# Nanobody variants against a Bacillota hydroxyacylglutathione hydrolase

The nanobody covered a patch of Bacillota hydroxyacylglutathione hydrolase made up of a helix end, neighbouring loops and short stretches of strand. This surface mixed charged side chains with exposed backbone and a few nonpolar groups. All structures and binding effects described here were computed by a model, and none was measured in an assay.

Target sequence: MNIITISAGSNCYLISQGEHHLMIDAGAPGMGDKIEKNLARHQIVMENIRYLVLTHGHSDHIGSAAFFQKKYGIPIVIHQNDANMIDNPLSQPMLSSHPIGRMITWLGKGTMKRNPPQRFTPDLLITGPQTNRLGFGETIHPLPGHTRGSMVLTFPSGELFIGDIFMNMLSPQPAYLWEDHAALQKSIQAVQQLPAKTIYYGHGRPTPASKIGQ

Starting nanobody: EVQLLESGGGEVQPGGSLRLSCAASGFTLSLYSMSWYRQAPGKQREWVSTINYDGSTEYAESVKGRFTISRDNAKNTLYLQMSSLRAEDTAVYYCAKKGWPAGVIDPPPPPRLYWGQGTLVTVKP

Predicted complex (target, then binder):
């Protein structure tokens, strides 16, 4: 499986099956031109991007989704429980019990008020687990807690796109912030049980699955 | 089947106004998100504005405050009111229909957008 990674405030992934592509996450607000330019350098035909899947509704992951939907008509996929974050980035709690997490929530809330993502209407709302719904061999696992609609994607070849359930800034760590701490803990345990070889994060470089306790 | 017919283009002086129309047939316009796009000579087609099925509107930064998208559901017609026109607004303007109606959780496969034939807007020097 060919994976293109573009850093645009968060990691954006492009997965190819022949000439057709699945895009995962859309970076921070205002990053559309940067992501587009990087895809063009890889000679990606934008009309062949079949879906843009958003792992969750935080502004640094949905931030340029409207750019791709408006310019190219790319259908946007998000979990129903994060749809409210498209119109109001602060519609879900951002809580933490860690000093770094509290700093992130304080700064993030300010940034979201000053520079919210351009709004869009999602094209497909996920409400539960899905197998090959998008036609790329993917399995979609709703794993709430970081946000109410957080989703993980797995592939039979061993790739696991974890969103922000774990982050790999300096080392792989569970998310510092949540909307529901107990739900996040259950989702951490669930993601550790999923079959995977390589973990792809919303932030940081990929690691072997053993690095998240598999 | 699905047809989109743009009209109202023409030549206009800088600072002038035009109103574009898109007559839709073969579908009920109010059930879909509808958009205007434009393509200047030698440029790629670019998004201008969208009116969603719920009536909410969105605009490209280059046209905010100058262009207004609207629709008349009884006439099954989409409009673009353009004002304060500039030379860089010279383009062929296209009406576009999303390929699936509002409220569809599982949209059908492509095509994503259905296009009209376009109407030319020329802003004179």
């Amino acid at each position: 499986m060919n994976i293109i990674t573009i850093s645009a405030g968060s990691n954006c992934y492009l997965i190819s099956q022949g000439e057709h592509h699945l895009m995962i996450d859309a970076g921070a607000p205002g990053m559309g031109d940067k992501i587009e330019k990087n895809l063009a350098r890889h000679q990606i035909v934008m009309e062949n991007i079949r879906y843009l899947v958003l792992t969750h509704g935080h502004s640094d992951h949905i931030g340029s989704a409207a750019f791709f939907q408006k310019k190219y008509g790319i259908p946007i996929v998000i979990h129903q429980n994060d749809a409210n974050m498209i119109d109001n980035p602060l519609s879900q709690p951002m809580l933490s019990s860690h000093p770094i997490g509290r700093m992130i929530t304080w700064l993030g809330k300010g940034t979201m008020k000053r520079n919210p993502p351009q709004r869009f209407t999602p094209d497909l709302l996920i409400t539960g687990p899905q197998t090959n719904r998008l036609g790329f061999g993917e399995t979609i696992h709703p794993l709430p807690g970081h946000t109410r609609g957080s989703m993980v994607l797995t592939f039979p070849s061993g790739e696991l796109f974890i969103g922000d359930i774990f982050m790999n800034m300096l080392s792989p760590q569970p998310a510092y912030l949540w909307e529901d701490h107990a739900a996040l803990q259950k989702s951490i345990q669930a993601v550790q049980q999923l079959p995977a070889k390589t973990i792809y994060y919303g932030h940081g470089r990929p690691t072997p699955a053993s690095k998240i306790g598999q | 089947e699905v047809q989109l017919l743009e009209s109202g283009g023409g030549e206009v002086q800088p600072g002038g106004s035009l109103r574009l129309s898109c007559a839709a047939s073969g579908f009920t316009l109010s059930l879909y998100s509808m958009s205007w796009y434009r393509q200047a000579p030698g440029k790629q087609r670019e998004w201008v504005s969208t009116i969603n099925y719920d009536g909410s509107t969105e605009y490209a930064e280059s046209v905010k405050g100058r262009f207004t998208i609207s629709r008349d559901n009884a006439k099954n017609t989409l409009y673009l009111q353009m004002s304060s026109l500039r030379a860089e607004d010279t383009a062929v303007y296209y009406c576009a229909k999303k390929g699936w109606p509002a409220g569809v959780i599982d949209p059908p496969p492509p095509p994503r957008l259905y296009w009209g034939q376009g109407t030319l807007v020329t802003v004179k020097p």

Residues are numbered sequentially along each chain, not by an antibody scheme. Each variant was made from, and compared with, the best design up to that point, called the parent.

1. Leu31Gly/Ile105Leu/Pro107Glu/Pro111Gly changed one residue in CDR1 and three in CDR3. Pro107 had rested against target Leu124 and Ile105 had grazed target Asp123 and Leu124, while the other two made no steady contact. Predicted binding was reduced. The variant could not be placed reliably on the target, so its contacts were unknown. Removing two prolines may have loosened CDR3, though no single swap could be blamed.

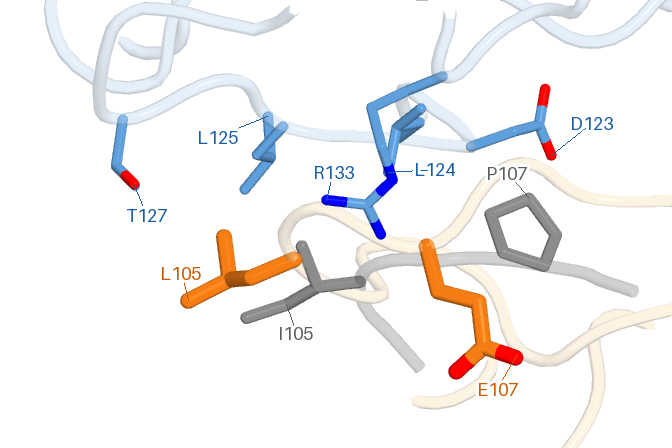
Ile105Leu and Pro107Glu near target Asp123, Leu124 and Arg133, with old side chains in gray, new ones in orange and target residues in blue. Throughout, dashed lines are the polar contacts of just the one model drawn; the text counts only contacts that most of the models share.

2. Thr50Arg/Asn52His/Trp100Leu/Pro109Ser replaced a CDR3 tryptophan that lay against target Pro75 and Asp123 and hydrogen-bonded to the latter. Thr50, Asn52 and Pro109 had only brushed target Lys70, Thr121 and Arg50, respectively. The result was a predicted loss, with no dependable binding geometry. Leucine lacks both the broad ring and the hydrogen-bond donor of tryptophan, and the new arginine may have been repelled by target Lys70.

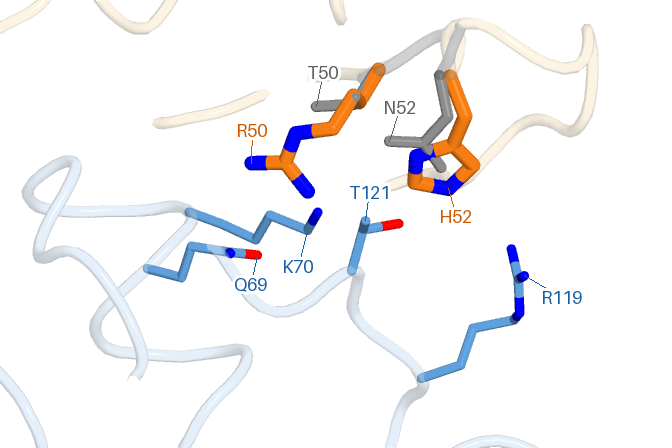
Asn52His and Thr50Arg overlaid on the parent's pose, near target Lys70 and Thr121.

3. In Asn52Gly/Glu58Asp/Pro107Glu/Pro109Gly, the main contacts involved were the salt bridge from CDR2 Glu58 to target Lys70 and the packing of Pro107 on target Leu124. This variant was expected to be a weaker binder, and its position was uncertain. Aspartate keeps the charge but has a shorter reach, and two new glycines could have made the loops harder to order.

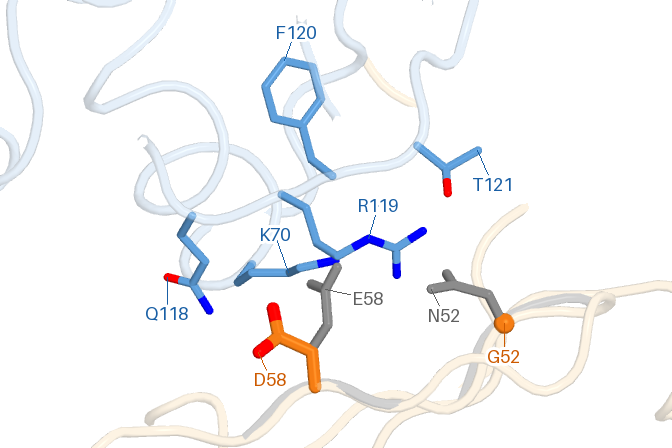
Glu58Asp and Asn52Gly overlaid on the parent's pose, near target Lys70, Arg119 and Thr121.

4. Asn52Tyr/Glu58Tyr/Ile105Leu/Arg112Ser altered two lightly engaged residues, the Glu58 salt bridge and CDR3 Arg112. That arginine had hydrogen-bonded to the backbone of target Glu47 and Ile49 and lain across target Gly73, Ile74 and Pro75. The modelled interface deteriorated, and no clear pose emerged. Serine was probably too small to cover that stretch, and losing the acid at 58 may have added to the cost.

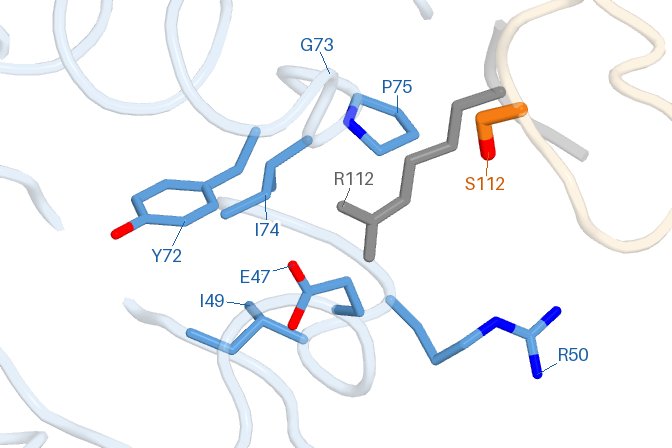
Arg112Ser overlaid on the parent's pose, near target Glu47, Ile49 and Gly73 to Pro75.

5. Pro107Met replaced only the CDR3 proline that sat against target Leu124. Predicted binding was greatly improved, and this variant became the parent. Met107 itself just skimmed target Arg50, but binder Ile105 gained packing against target Tyr51 and Asp123. The benefit therefore seemed to come from the loop settling differently, since the methionine's own contact explained little.

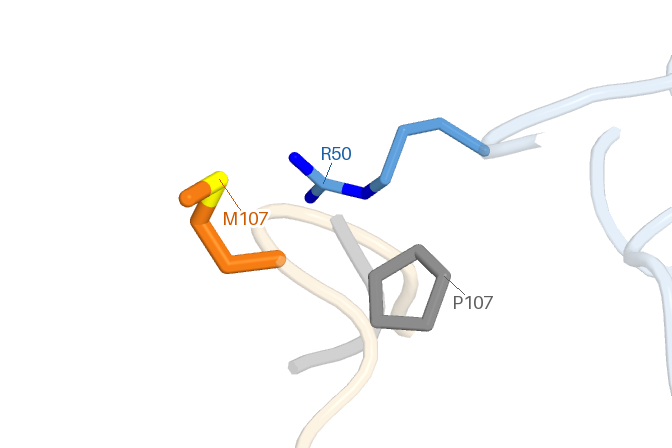
Pro107Met beside target Arg50, with the old binder laid onto the new pose.

6. Glu58Leu/Trp100Gln/Ile105Asn/Pro108Asp spanned CDR2 and CDR3. In the new parent, Glu58 formed salt bridges with target Lys70 and Arg119 and also engaged target Phe120 and Thr121. Trp100 and Ile105 both leaned on target Pro75 and Asp123, while Pro108 hardly reached target Arg50. A large predicted loss followed, with no trustworthy placement. The likely cause was inverted chemistry: a hydrocarbon where charges had paired, and polar amides where nonpolar groups had packed.

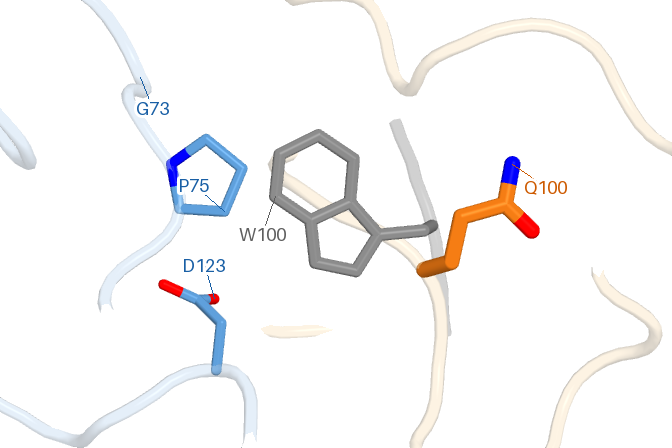
Trp100Gln overlaid on the parent's pose, near target Gly73, Pro75 and Asp123.

7. Asn52Glu/Glu58Asn/Asp106Leu/Arg112Trp exchanged four polar residues. Asn52 had hydrogen-bonded to target Thr121, Glu58 had paired with target Lys70 and Arg119, and Asp106 with target Arg133. Arg112 had bonded to the backbone of target Glu47, Ile49 and Tyr72. Predicted binding was sharply reduced, and new contacts could not be assigned. Disturbing so much of the polar network at once probably accounted for this.

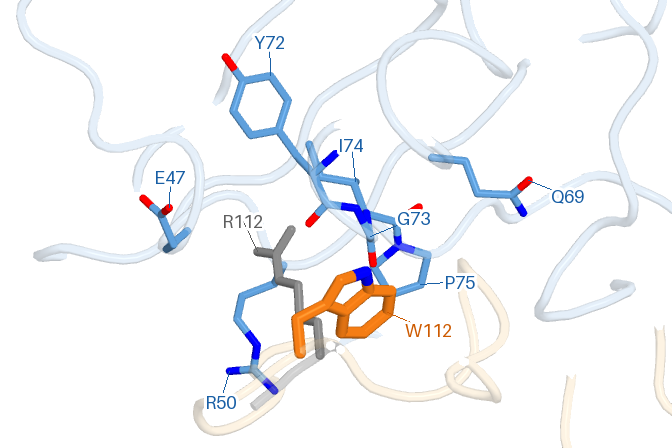
Arg112Trp overlaid on the parent's pose, near target Glu47 and Tyr72 to Pro75.

8. Arg112Thr changed just the arginine that bonded to that backbone and packed against target Glu47, Gly73 and Ile74. The variant was expected to be a much weaker binder and had no well-defined pose. A short, branched threonine presumably could neither reach the target backbone nor cover the adjoining surface.

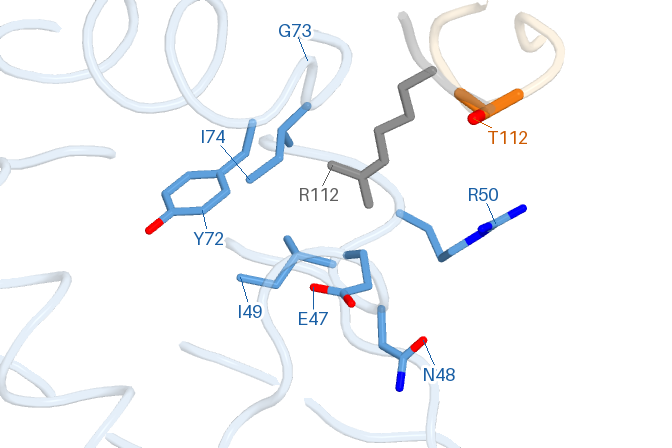
Arg112Thr near target Glu47, Ile49, Tyr72 and Gly73.

9. Lys98Asp reversed the charge of the CDR3 residue that formed a salt bridge with target Asp123. The modelled interface deteriorated severely, leaving the binder's position unresolved. The swap would have set two acids close together where opposite charges had met, which suggested that this salt bridge was an important anchor.

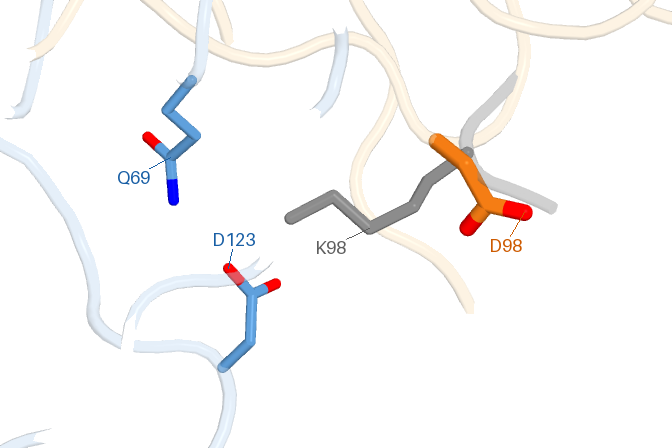
Lys98Asp overlaid on the parent's pose, near target Gln69 and Asp123.

10. Thr50Tyr put an aromatic ring at a CDR2 position that had made only glancing contact with target Lys70. The predicted loss was large, and no reliable complex was obtained. So faint a contact did not explain the result. One possibility was that tyrosine had no room there and crowded target Lys70 or the binder residues holding it.

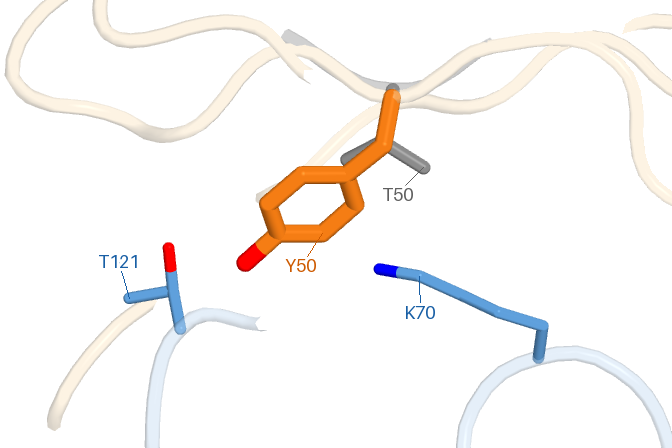
Thr50Tyr overlaid on the parent's pose, near target Lys70 and Thr121.

11. Asn52His/Glu58Ala/Lys98Asp/Trp100Arg replaced the CDR2 partners of target Thr121, Lys70 and Arg119, along with two CDR3 partners of target Asp123. Predicted binding fell steeply, and the geometry was indeterminate. Lys98Asp had already caused a large predicted loss alone, so little could be inferred about the other three swaps.

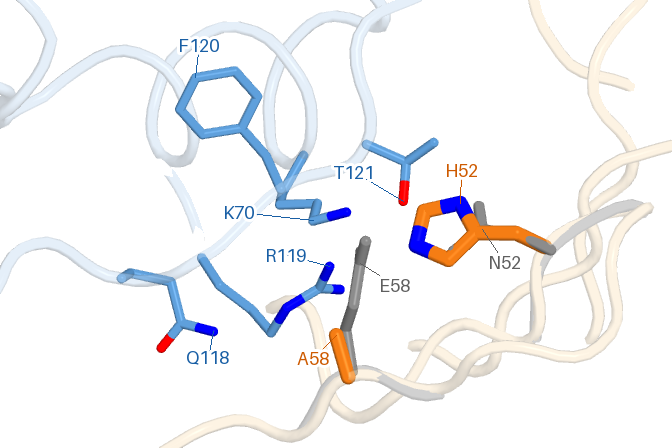
Glu58Ala and Asn52His overlaid on the parent's pose, near target Lys70, Arg119 and Thr121.

12. Asn52Ser/Thr57Asp/Tyr59Lys/Met107Tyr involved one firm contact, between Asn52 and target Thr121. Thr57, Tyr59 and Met107 had merely grazed target Arg119, Gln118 and Arg50, respectively. A far weaker binder was predicted, without a credible pose. Serine may have fallen short of target Thr121, or the other swaps may have reshaped the loops, but the contacts did not settle the cause.

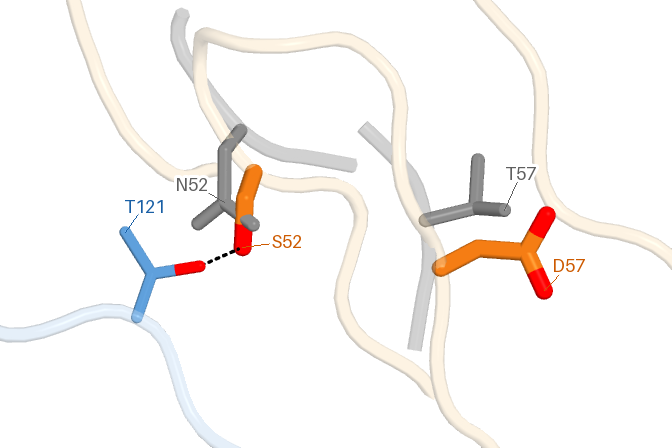
Asn52Ser and Thr57Asp near target Thr121.

13. Ser56Met/Asp106Gln/Met107Pro/Arg112Tyr combined three new residues with a return to proline at 107. Ser56 and Met107 had lightly touched target Thr121 and Arg50, respectively. Asp106 had paired with target Arg133, and Arg112 had held the target backbone at Glu47, Ile49 and Tyr72. Predicted binding was improved, making this the parent. Met56 lay against target Arg119, and Gln106 hydrogen-bonded to target Tyr51. Pro107 now packed against target Tyr51 and Pro75, and both it and binder Pro108 made backbone hydrogen bonds to target Arg50. Tyr112 bonded to the backbone of target Ile49 and covered target Gly73 to Pro75, with binder Leu113 joining it at Gly73. These additions apparently outweighed the loss of some contacts with target Thr121 and of the hydrogen bond from binder Trp100 to target Asp123. No one swap could be credited.

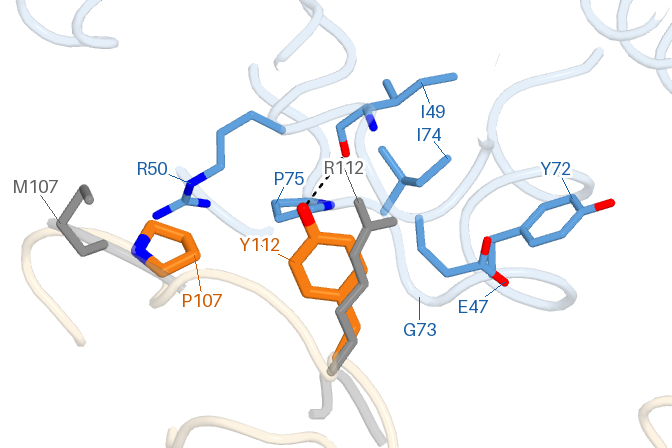
Arg112Tyr and Met107Pro near target Ile49, Arg50 and Gly73 to Pro75.

14. Glu58Met put a neutral side chain of similar length in place of the acid that bridged target Lys70 and Arg119. The modelled interface deteriorated markedly. Methionine still packed against both residues, but the salt bridges were gone, and binder framework Trp47 lost its contact with target Gln118. This implied that the position needed charge as well as shape.

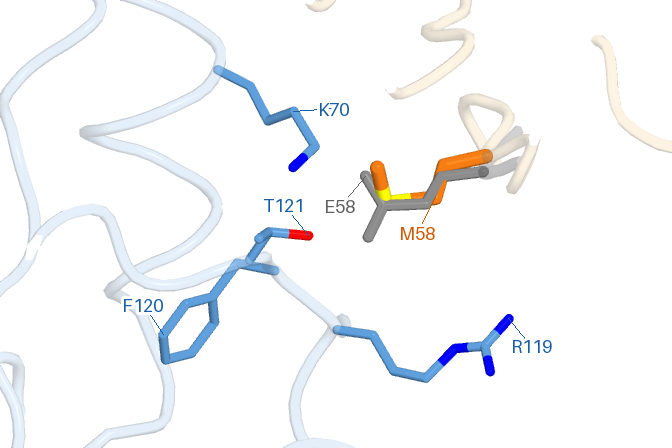
Glu58Met near target Lys70, Arg119, Phe120 and Thr121.

15. Ile105Leu/Gln106Ser/Pro109Gly/Tyr112Arg lay wholly within CDR3. The Ile105 backbone had bonded to target Arg133, Gln106 to target Tyr51 and Tyr112 to target Ile49, while Pro109 had brushed target Arg50. The outcome was a large predicted loss. Leu105 kept its backbone bond and met target Leu124, and Arg112 bonded extensively to the target backbone. However, Ser106 no longer reached target Tyr51, and binder Pro107 and Pro108 lost their bonds to target Arg50. Since arginine had served at 112 in earlier parents, loosening of the binder's 106 to 109 segment seemed the likelier cause.

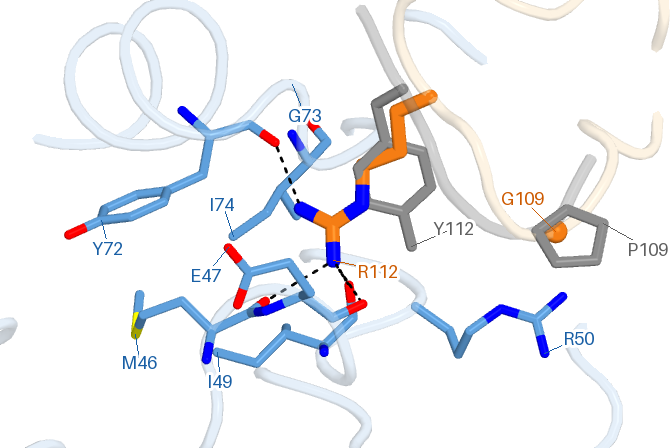
Tyr112Arg and Pro109Gly near target Met46, Glu47, Ile49, Arg50 and Tyr72.

16. Asn52Ser/Met56Trp/Ile105Asp/Pro108Asp changed the CDR2 residues contacting target Thr121 and Arg119, and two CDR3 residues whose backbones bonded to target Arg133 and Arg50. Predicted binding was greatly reduced, and the variant could not be positioned with confidence. Tryptophan may have been too bulky, and the aspartates may have altered the loop shape on which those backbone bonds depended.

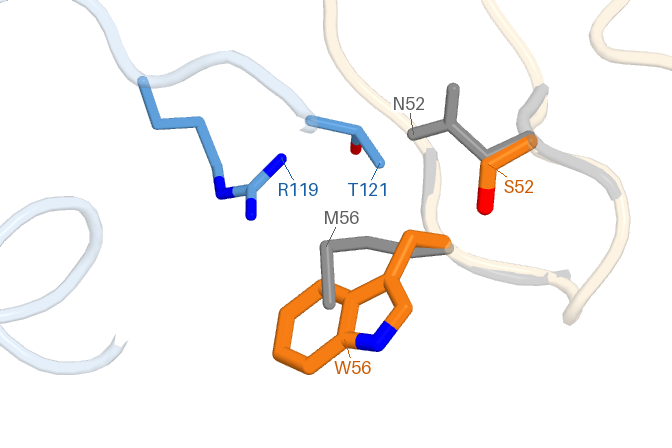
Met56Trp and Asn52Ser overlaid on the parent's pose, near target Arg119 and Thr121.

17. Asn52Thr/Ile105Val/Pro108Met/Tyr112Ile replaced residues that hydrogen-bonded to target Thr121, Arg133, Arg50 and Ile49, respectively. It was expected to be a much weaker binder, and its contacts remained undefined. Isoleucine has no side-chain donor for the target backbone, and removing Pro108 could have relaxed the loop, but these effects were not separable.

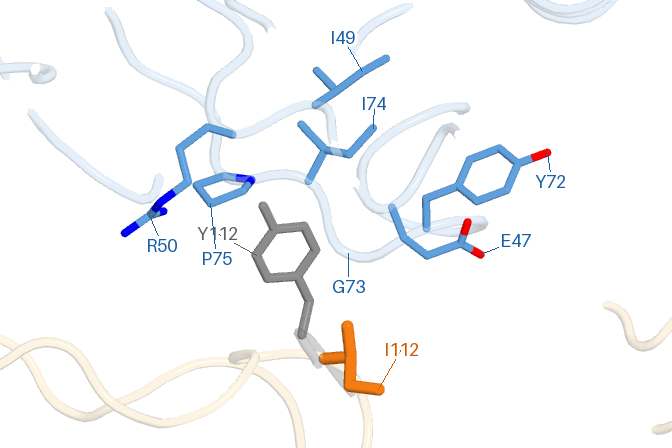
Tyr112Ile overlaid on the parent's pose, near target Ile49 and Gly73 to Pro75.

The best design overall was variant 13, which differed from the start by Ser56Met/Asp106Gln/Arg112Tyr, the earlier Pro107Met having been reversed. Its predicted binding was far better than that of the starting nanobody, although confidence in the modelled interface was only moderate.

Final nanobody: EVQLLESGGGEVQPGGSLRLSCAASGFTLSLYSMSWYRQAPGKQREWVSTINYDGMTEYAESVKGRFTISRDNAKNTLYLQMSSLRAEDTAVYYCAKKGWPAGVIQPPPPPYLYWGQGTLVTVKP

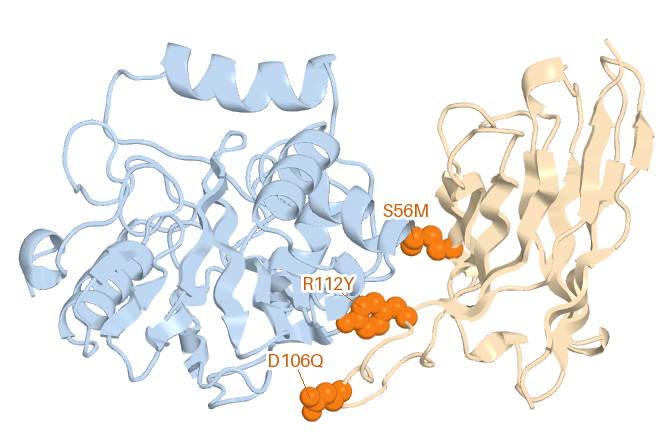
The whole final complex, with the target in pale blue, the binder in pale orange and side chains that differ from the start as orange spheres.

For this target, the predictions favored complementary charges at two binder positions: glutamate at 58, facing target Lys70 and Arg119, and lysine at 98, facing target Asp123. They also favored a long side chain with a flat, hydrogen-bond-donating end at 112, either tyrosine or arginine, to reach the target backbone at Ile49 while covering target Gly73 and Ile74. Single swaps supported the importance of all three positions and argued for keeping position 50 small.

Other preferences rested on modelled contacts and combined swaps, and were less certain. These were tryptophan at 100 against target Pro75 and Asp123, asparagine at 52 for target Thr121, methionine at 56 along target Arg119, and glutamine at 106 for target Tyr51, followed by prolines presenting their backbone to target Arg50. Binder framework Tyr37 and Trp47 also held target Lys70 but were never varied. The predictions disfavored neutralizing 58, reversing the charge at 98, shortening 112 and adding a bulky ring at 50. Every combination that put glycine or an acid into the proline run of CDR3 also brought a predicted loss.